The target is RNA polymerase sigma-70 factor from Bacteroidaceae, possibly a single domain of it.

Target sequence: MFKTSELEELFKENYDALCMFSMHYVEGFEAAEDIVMDSFSKLYEKVSAGEKIVSPKLYLYQMTKNASIDYVRKKLNLSPIVWRVPSGCLKPRWMS

Starting nanobody, numbered sequentially along the chain: EVQLVESGGGLVQAGGSLRLSCVASGITLGNGFLAWYRQPPGNERDWVATIFLSAERYADSVKGRFTVSRDNAKNTLYLQMNSLEPEDTATYYCWDYANRIWGQGTLVTVSS

The two are predicted to dock like this:
């Protein structure tokens, strides 16, 4: 059974690759890091709660992909007042 | 009832050091994912460092200068900041990923 003690090794081995994967979707390295950290934290919560995770690496990639797409969608849907695209974005979003 | 309280901020000369503390009450930090973030004046919040079990990760801008650690007996997360630069001026926050809770922040000002 996959245990919380095995998560440290998974984190060390896969962190950089997951960040590179997230950067296929998001343009900021720090945004990618934040998404990947959140994905690992969610996996930790599930394993700590006793959930069986059959393929933790695949699960991480799926969570990271979904979170990356959500991040991009939220940036594209910003209103002029509340969710506007920040000044100084280096690259246009898909729909800019 | 549940809260994270940061302390240890202040005014320091460039090249100096500070140690920030984040004390949790109402929850146990344990060995889960914990992080430091910072918000420079007039800017967005930036990730600084994360600790999970014995694993540590750092933003490139702070590698080699900052060290994250935790003391489970004191329910406290630490950030040791050395070789401080004016660009490190920010309000520093601790973040508990498991409970989705921020601290109130502690201001660090680095003068040249």

All structures and binding effects here are computed rather than measured, and they may be mistaken.

## Step 1: T50W

What does T50W do in the binder's CDR2?

Prediction: Binding is essentially unchanged, and the starting design remains the parent. T50 touches only target M37, while the larger tryptophan also reaches F11 and Y15. However, the pose shifts, separating binder A55 from target K12 and binder R57 from target F11, which may cancel the benefit.

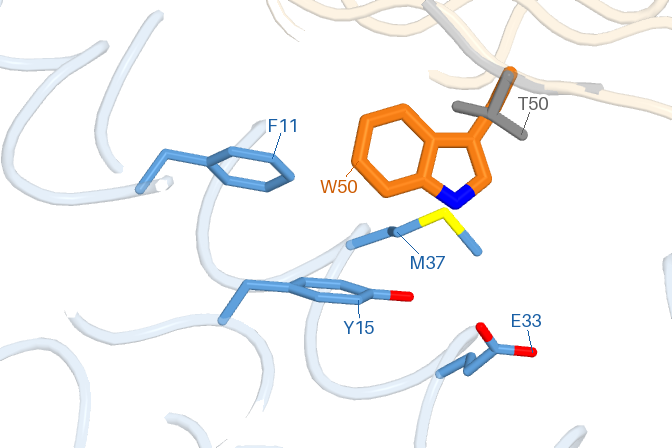
T50W by target F11, Y15 and M37, with the old binder overlaid on the new pose: old side chain gray, new orange, target residues blue. Throughout, dashed lines are the polar contacts of just the one model drawn; the text counts only contacts that most of the models share.

## Step 2: N31D/G32N

What happens with N31D/G32N in CDR1?

Prediction: Affinity is much higher, and this becomes the parent. Both original residues only graze target Y44. Now D31 rests against it and adds a backbone hydrogen bond, while N32 lies against target S41 and Y44 and hydrogen-bonds to S41 and E45. Asparagine's amide can both donate and accept hydrogen bonds, which suits this polar patch. Binder T50 leaves target M37 as the pose adjusts.

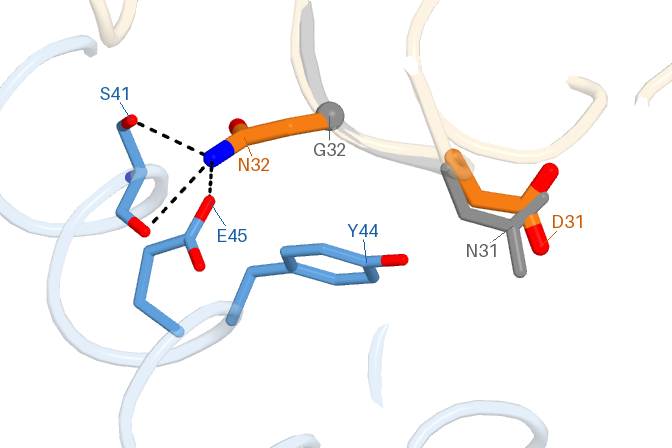
N31D/G32N by target S41, Y44 and E45, with the old binder overlaid on the new pose.

## Step 3: F52P/Y97F

How does the binder respond to F52P in CDR2 with Y97F in CDR3?

Prediction: Binding is greatly reduced, with no reliable pose, so the parent stays. F52 sits against target L7, F11, F40 and Y44, a hydrophobic patch that proline probably cannot cover. Y97 contacts target M37, D38 and S41 and hydrogen-bonds to the D34 backbone; phenylalanine lacks its hydroxyl. Either mutation could be responsible.

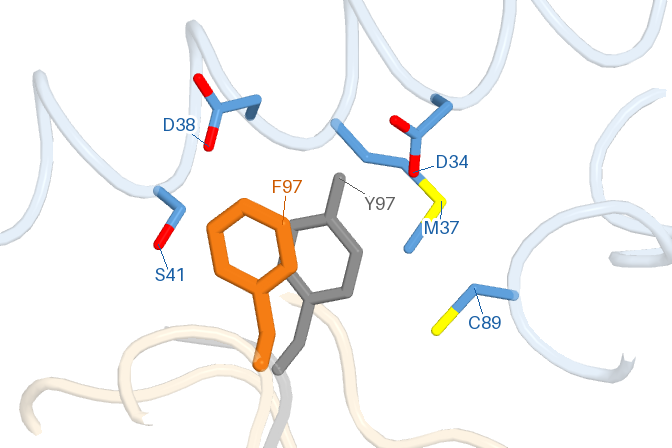
Y97F placed on the parent's pose, near target D34, M37, D38 and S41.

## Step 4: D31I/Y97N

What about D31I in CDR1 together with Y97N in CDR3?

Prediction: This variant binds more weakly and is set aside. I31 still touches target Y44, but the backbone hydrogen bond is gone. The short N97 hydrogen-bonds to target S41 while giving up tyrosine's contacts with D34, M37 and D38. In the shifted pose, binder N32 and F33 lose their packing against target S41, and N32 loses its bond to E45.

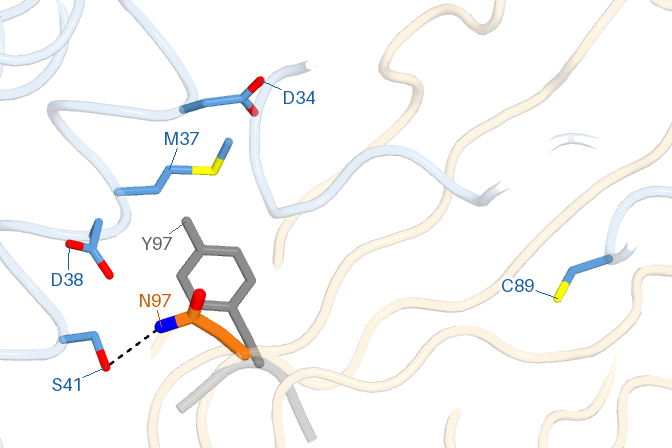
Y97N with target D34, M37, D38 and S41.

## Step 5: G30P/R57A

What follows from G30P in CDR1 and R57A in CDR2?

Prediction: The pair strongly destabilizes the complex, leaving its arrangement uncertain, and is dropped. The contacts do not explain this: G30 only brushes target Y44, and R57 has no consistent partner in this parent. One possibility is that proline restricts a loop that needs glycine's flexibility.

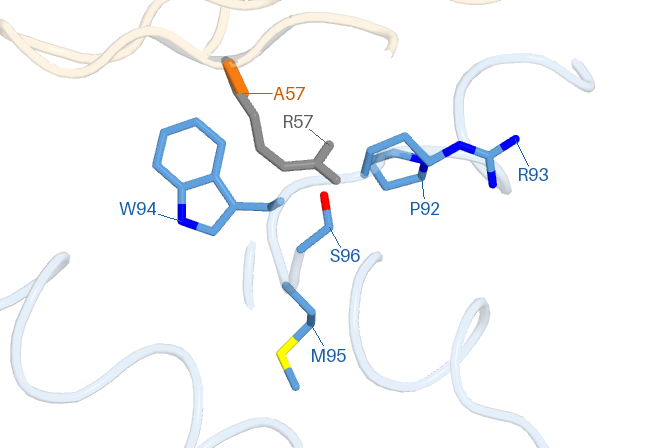
R57A placed on the parent's pose, near target R93, W94 and M95.

## Step 6: D31Y/F33Y

How do two tyrosines in CDR1, D31Y/F33Y, fare?

Prediction: There is a large loss of affinity and no dependable pose, so neither is kept. In the parent, D31 engages target Y44, and F33 nestles among target F11, M37, F40 and S41. An added hydroxyl may be hard to accommodate in that mostly nonpolar site, though the bulkier residue at 31 could also interfere.

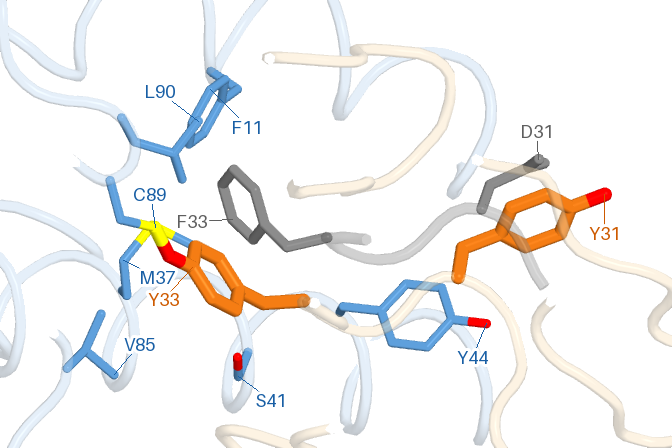
D31Y/F33Y with target F11, M37, S41 and Y44.

## Step 7: L53A/Y97F

What if L53A in CDR2 accompanies Y97F in CDR3?

Prediction: Affinity is far lower, with no well-defined complex, and the parent stands. L53 leans on target L7 and E8, which alanine may be too short to reach. Y97F again removes the hydroxyl, the likely link to the target D34 backbone. The two effects cannot be separated.

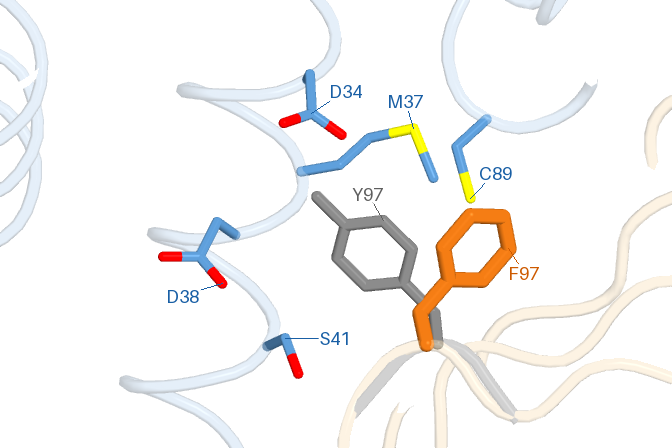
Y97F placed on the parent's pose, beside target D34, M37, D38 and S41.

## Step 8: F52G/S54R

What is the effect of F52G/S54R in CDR2?

Prediction: The variant binds much more weakly, cannot be placed with confidence, and is discarded. Glycine leaves no side chain for the patch around target F11 and F40. S54 hydrogen-bonds to target E8, including through the backbone. Arginine could complement that glutamate's charge, but any benefit is hidden in this pairing.

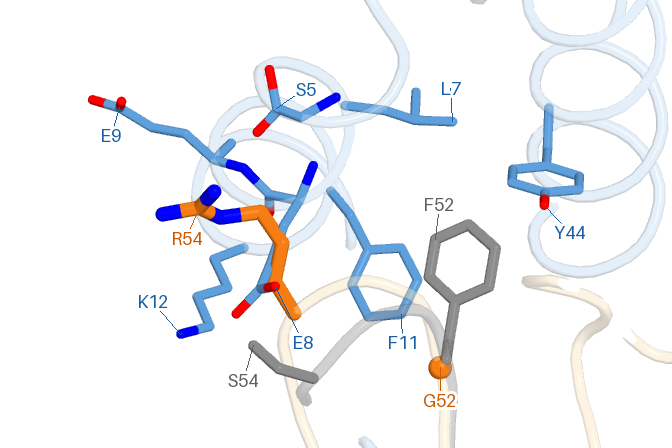
F52G/S54R placed on the parent's pose, near target L7, E8, F11 and Y44.

## Step 9: F33Y/R100I

What comes of F33Y in CDR1 with R100I in CDR3?

Prediction: Binding is sharply reduced and the pose is unresolved, so the parent is retained. R100 forms a salt bridge with target D38, which uncharged isoleucine cannot make. F33Y again brings a polar group toward target F11, M37 and F40. Both are plausible causes.

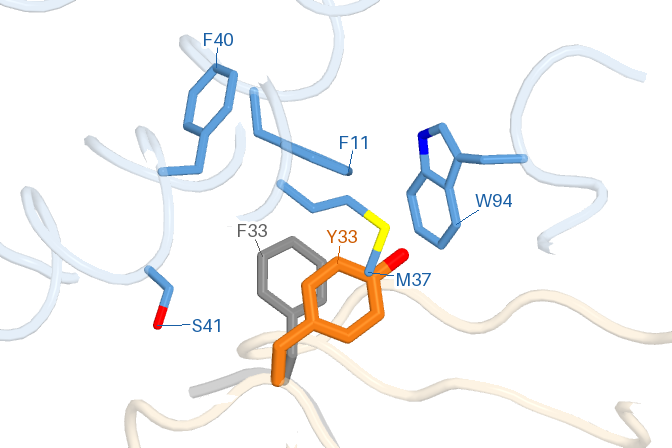
F33Y placed on the parent's pose, among target F11, M37, F40 and S41.

## Step 10: F52L/R57K

What do the conservative CDR2 mutations F52L/R57K do?

Prediction: They greatly destabilize the complex, no trustworthy pose emerges, and both are dropped. Leucine is hydrophobic but lacks the flat ring that F52 presents to target F11, F40 and Y44. Lysine preserves the charge of R57, which has no stable contact here. That points tentatively to position 52.

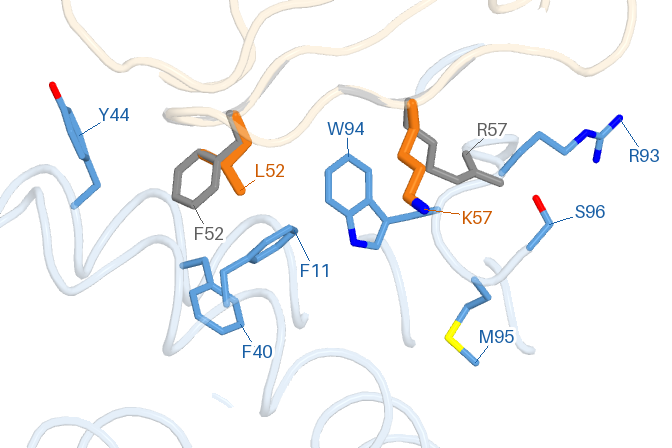
F52L/R57K placed on the parent's pose, with target F11, F40, Y44 and W94.

## Step 11: F33Y/F52M

How does F33Y in CDR1 combine with F52M in CDR2?

Prediction: Affinity falls a long way, with no credible pose, and the parent is unchanged. The two phenylalanines share target F11 and F40, apparently forming an aromatic core. This variant adds a hydroxyl to one ring and swaps the other for a flexible chain, and either could disturb the fit.

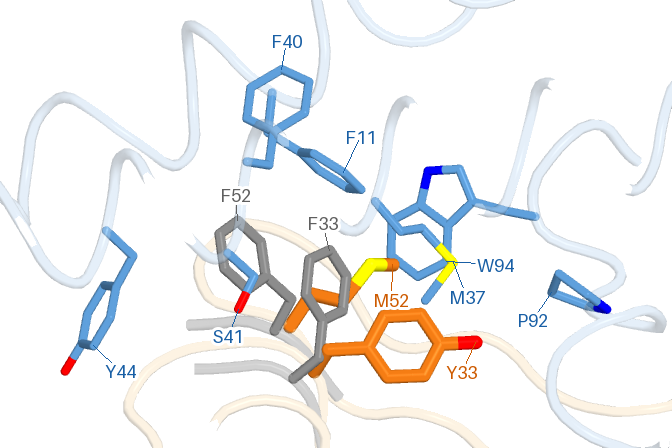
F33Y/F52M placed on the parent's pose, near target F11, M37, F40 and Y44.

## Step 12: S54N/A98K

What happens with S54N in CDR2 and A98K in CDR3?

Prediction: Binding is improved, and the variant becomes the parent. N54 keeps serine's hydrogen bonds to target E8 and also packs against it. A98 scarcely reaches target S41 and E45, whereas the long, positive K98 lies along E45 and forms a salt bridge. The pose also shifts, bringing binder L53 onto target T4. Either mutation may contribute.

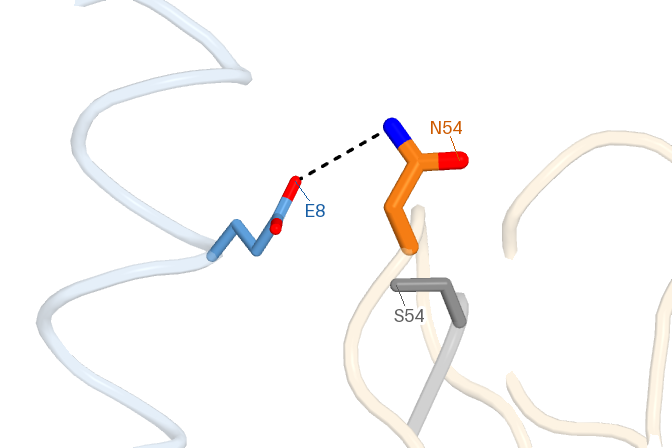
S54N with target E8.

## Step 13: R100K

What does R100K alone do in CDR3?

Prediction: The binder binds far more weakly, so arginine stays. Lysine keeps the salt bridge to target D38, but the pose moves: binder F52 loses target F40, and binder L53 loses target T4 and Y44. Arginine's longer reach and broader charged group may hold the binder at an angle that seats CDR2.

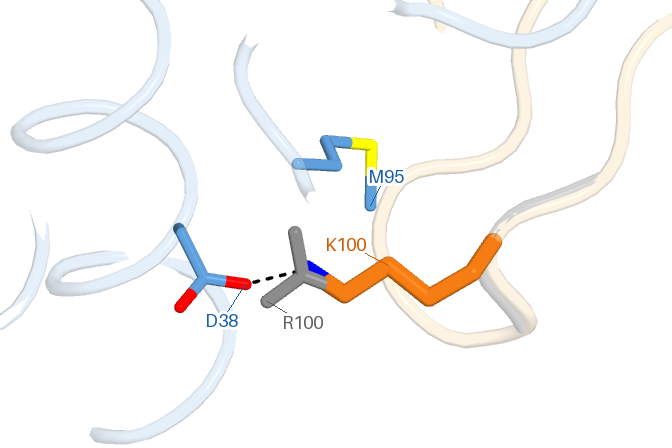
R100K by target D38 and M95, with the old binder overlaid on the new pose.

## Step 14: F33W/A55W

How do tryptophans fare in CDR1 and CDR2, as F33W/A55W?

Prediction: The loss of affinity is large, the pose is unreliable, and the pair is rejected. F33 already sits among target F11, M37, F40 and S41, and the small A55 touches target F11 and K12. Two bulky rings around F11 may overcrowd the interface.

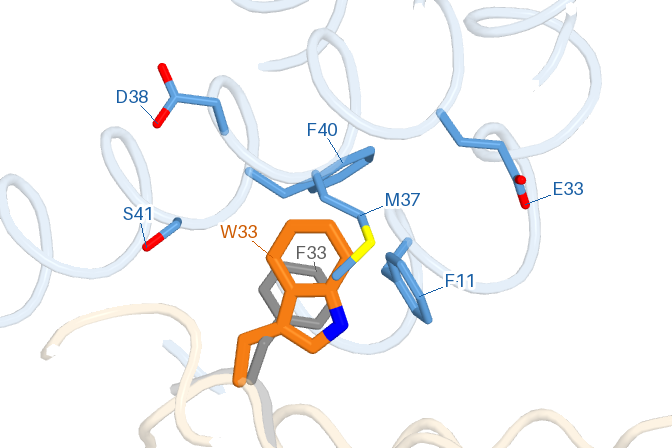
F33W placed on the parent's pose, among target F11, M37, F40 and S41.

## Step 15: Y97R

What is the effect of Y97R in CDR3?

Prediction: It stabilizes the complex and joins the parent. Tyrosine hydrogen-bonds to the backbone of target D34 and D38 and contacts M37, D38 and S41. Arginine forms salt bridges with both aspartates while still lying against M37. This charge pairing seems to outweigh the lost ring contacts and the separation of binder L53 from target T4 in the new pose.

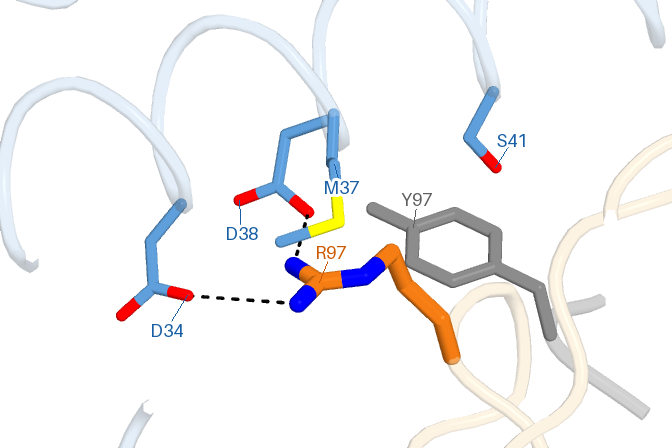
Y97R with target D34, M37, D38 and S41.

## Step 16: R57D/I101L

What about R57D in CDR2 with I101L in CDR3?

Prediction: Affinity is much lower, no convincing pose is found, and the parent stays. In this parent, R57 hydrogen-bonds to target Y15 and forms a salt bridge with E33, which aspartate would tend to repel. I101 has no lasting target contact, so the charge reversal is the likelier, though unproven, cause.

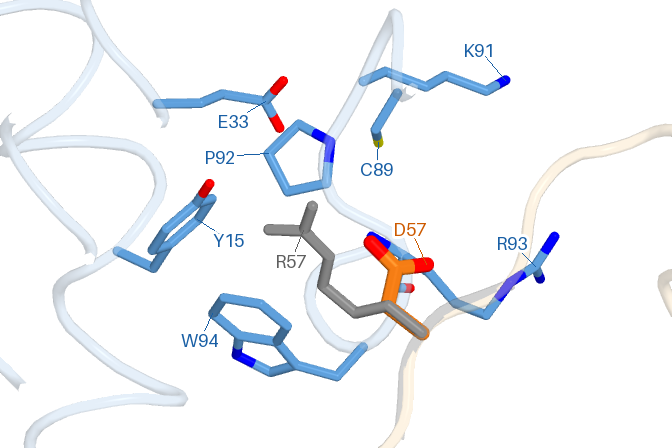
R57D placed on the parent's pose, near target Y15, E33 and R93.

## Step 17: N32G

What happens when N32G restores the original CDR1 glycine?

Prediction: Binding is reduced, so N32 is retained. Glycine loses the hydrogen bonds to target S41 and E45 and the packing against S41 and Y44. As the pose shifts, binder F33 also leaves target S41, and binder K98 no longer rests on E45. This single mutation supports a contribution from N32 itself, perhaps including holding its neighbors in place.

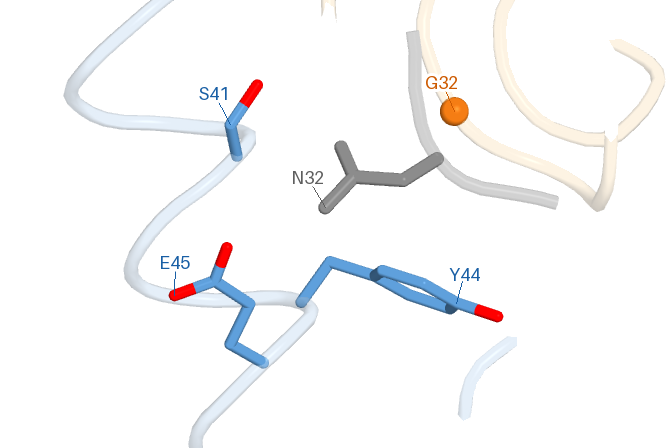
N32G with target S41, Y44 and E45.

## What the target wants

The best design comes from step 15 and carries N31D/G32N/S54N/Y97R/A98K. It has a confidently modelled interface and is predicted to bind far more tightly than the starting nanobody.

Final sequence: EVQLVESGGGLVQAGGSLRLSCVASGITLGDNFLAWYRQPPGNERDWVATIFLNAERYADSVKGRFTVSRDNAKNTLYLQMNSLEPEDTATYYCWDRKNRIWGQGTLVTVSS

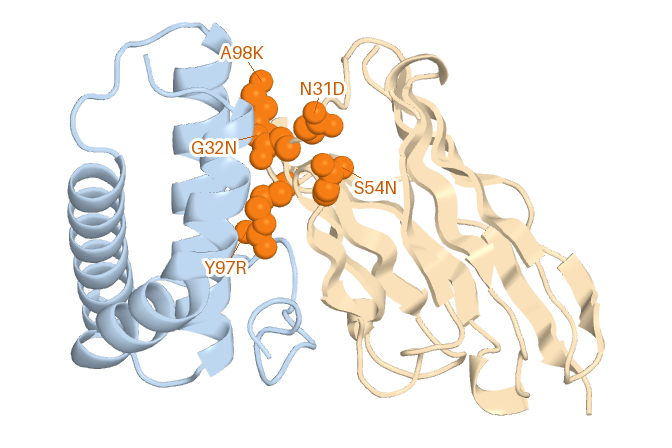
The whole final complex, with the target pale blue, the binder pale orange and side chains that differ from the start as orange spheres.

The predictions favor an aromatic center, with binder F33 and F52 covering the hydrophobic face formed by target L7, F11, M37, F40 and Y44, flanked by binder L53 and a small A55. Around it, they favor compact hydrogen-bonding residues: binder D31 at target Y44, N32 at S41 and E45, and N54 at E8. Along the acidic edge, they favor long, positive side chains: binder R97 at target D34 and D38, R100 at D38, R57 at E33, and K98 resting against E45. Single mutations directly support N32, R97 and R100.

The predictions argue against glycine at binder position 32 and lysine at 100, and show no net gain from tryptophan at 50. Replacing F33, F52 or R57 also looks best avoided: every such variant has a large predicted loss, although each carries two mutations, so the individual costs remain uncertain.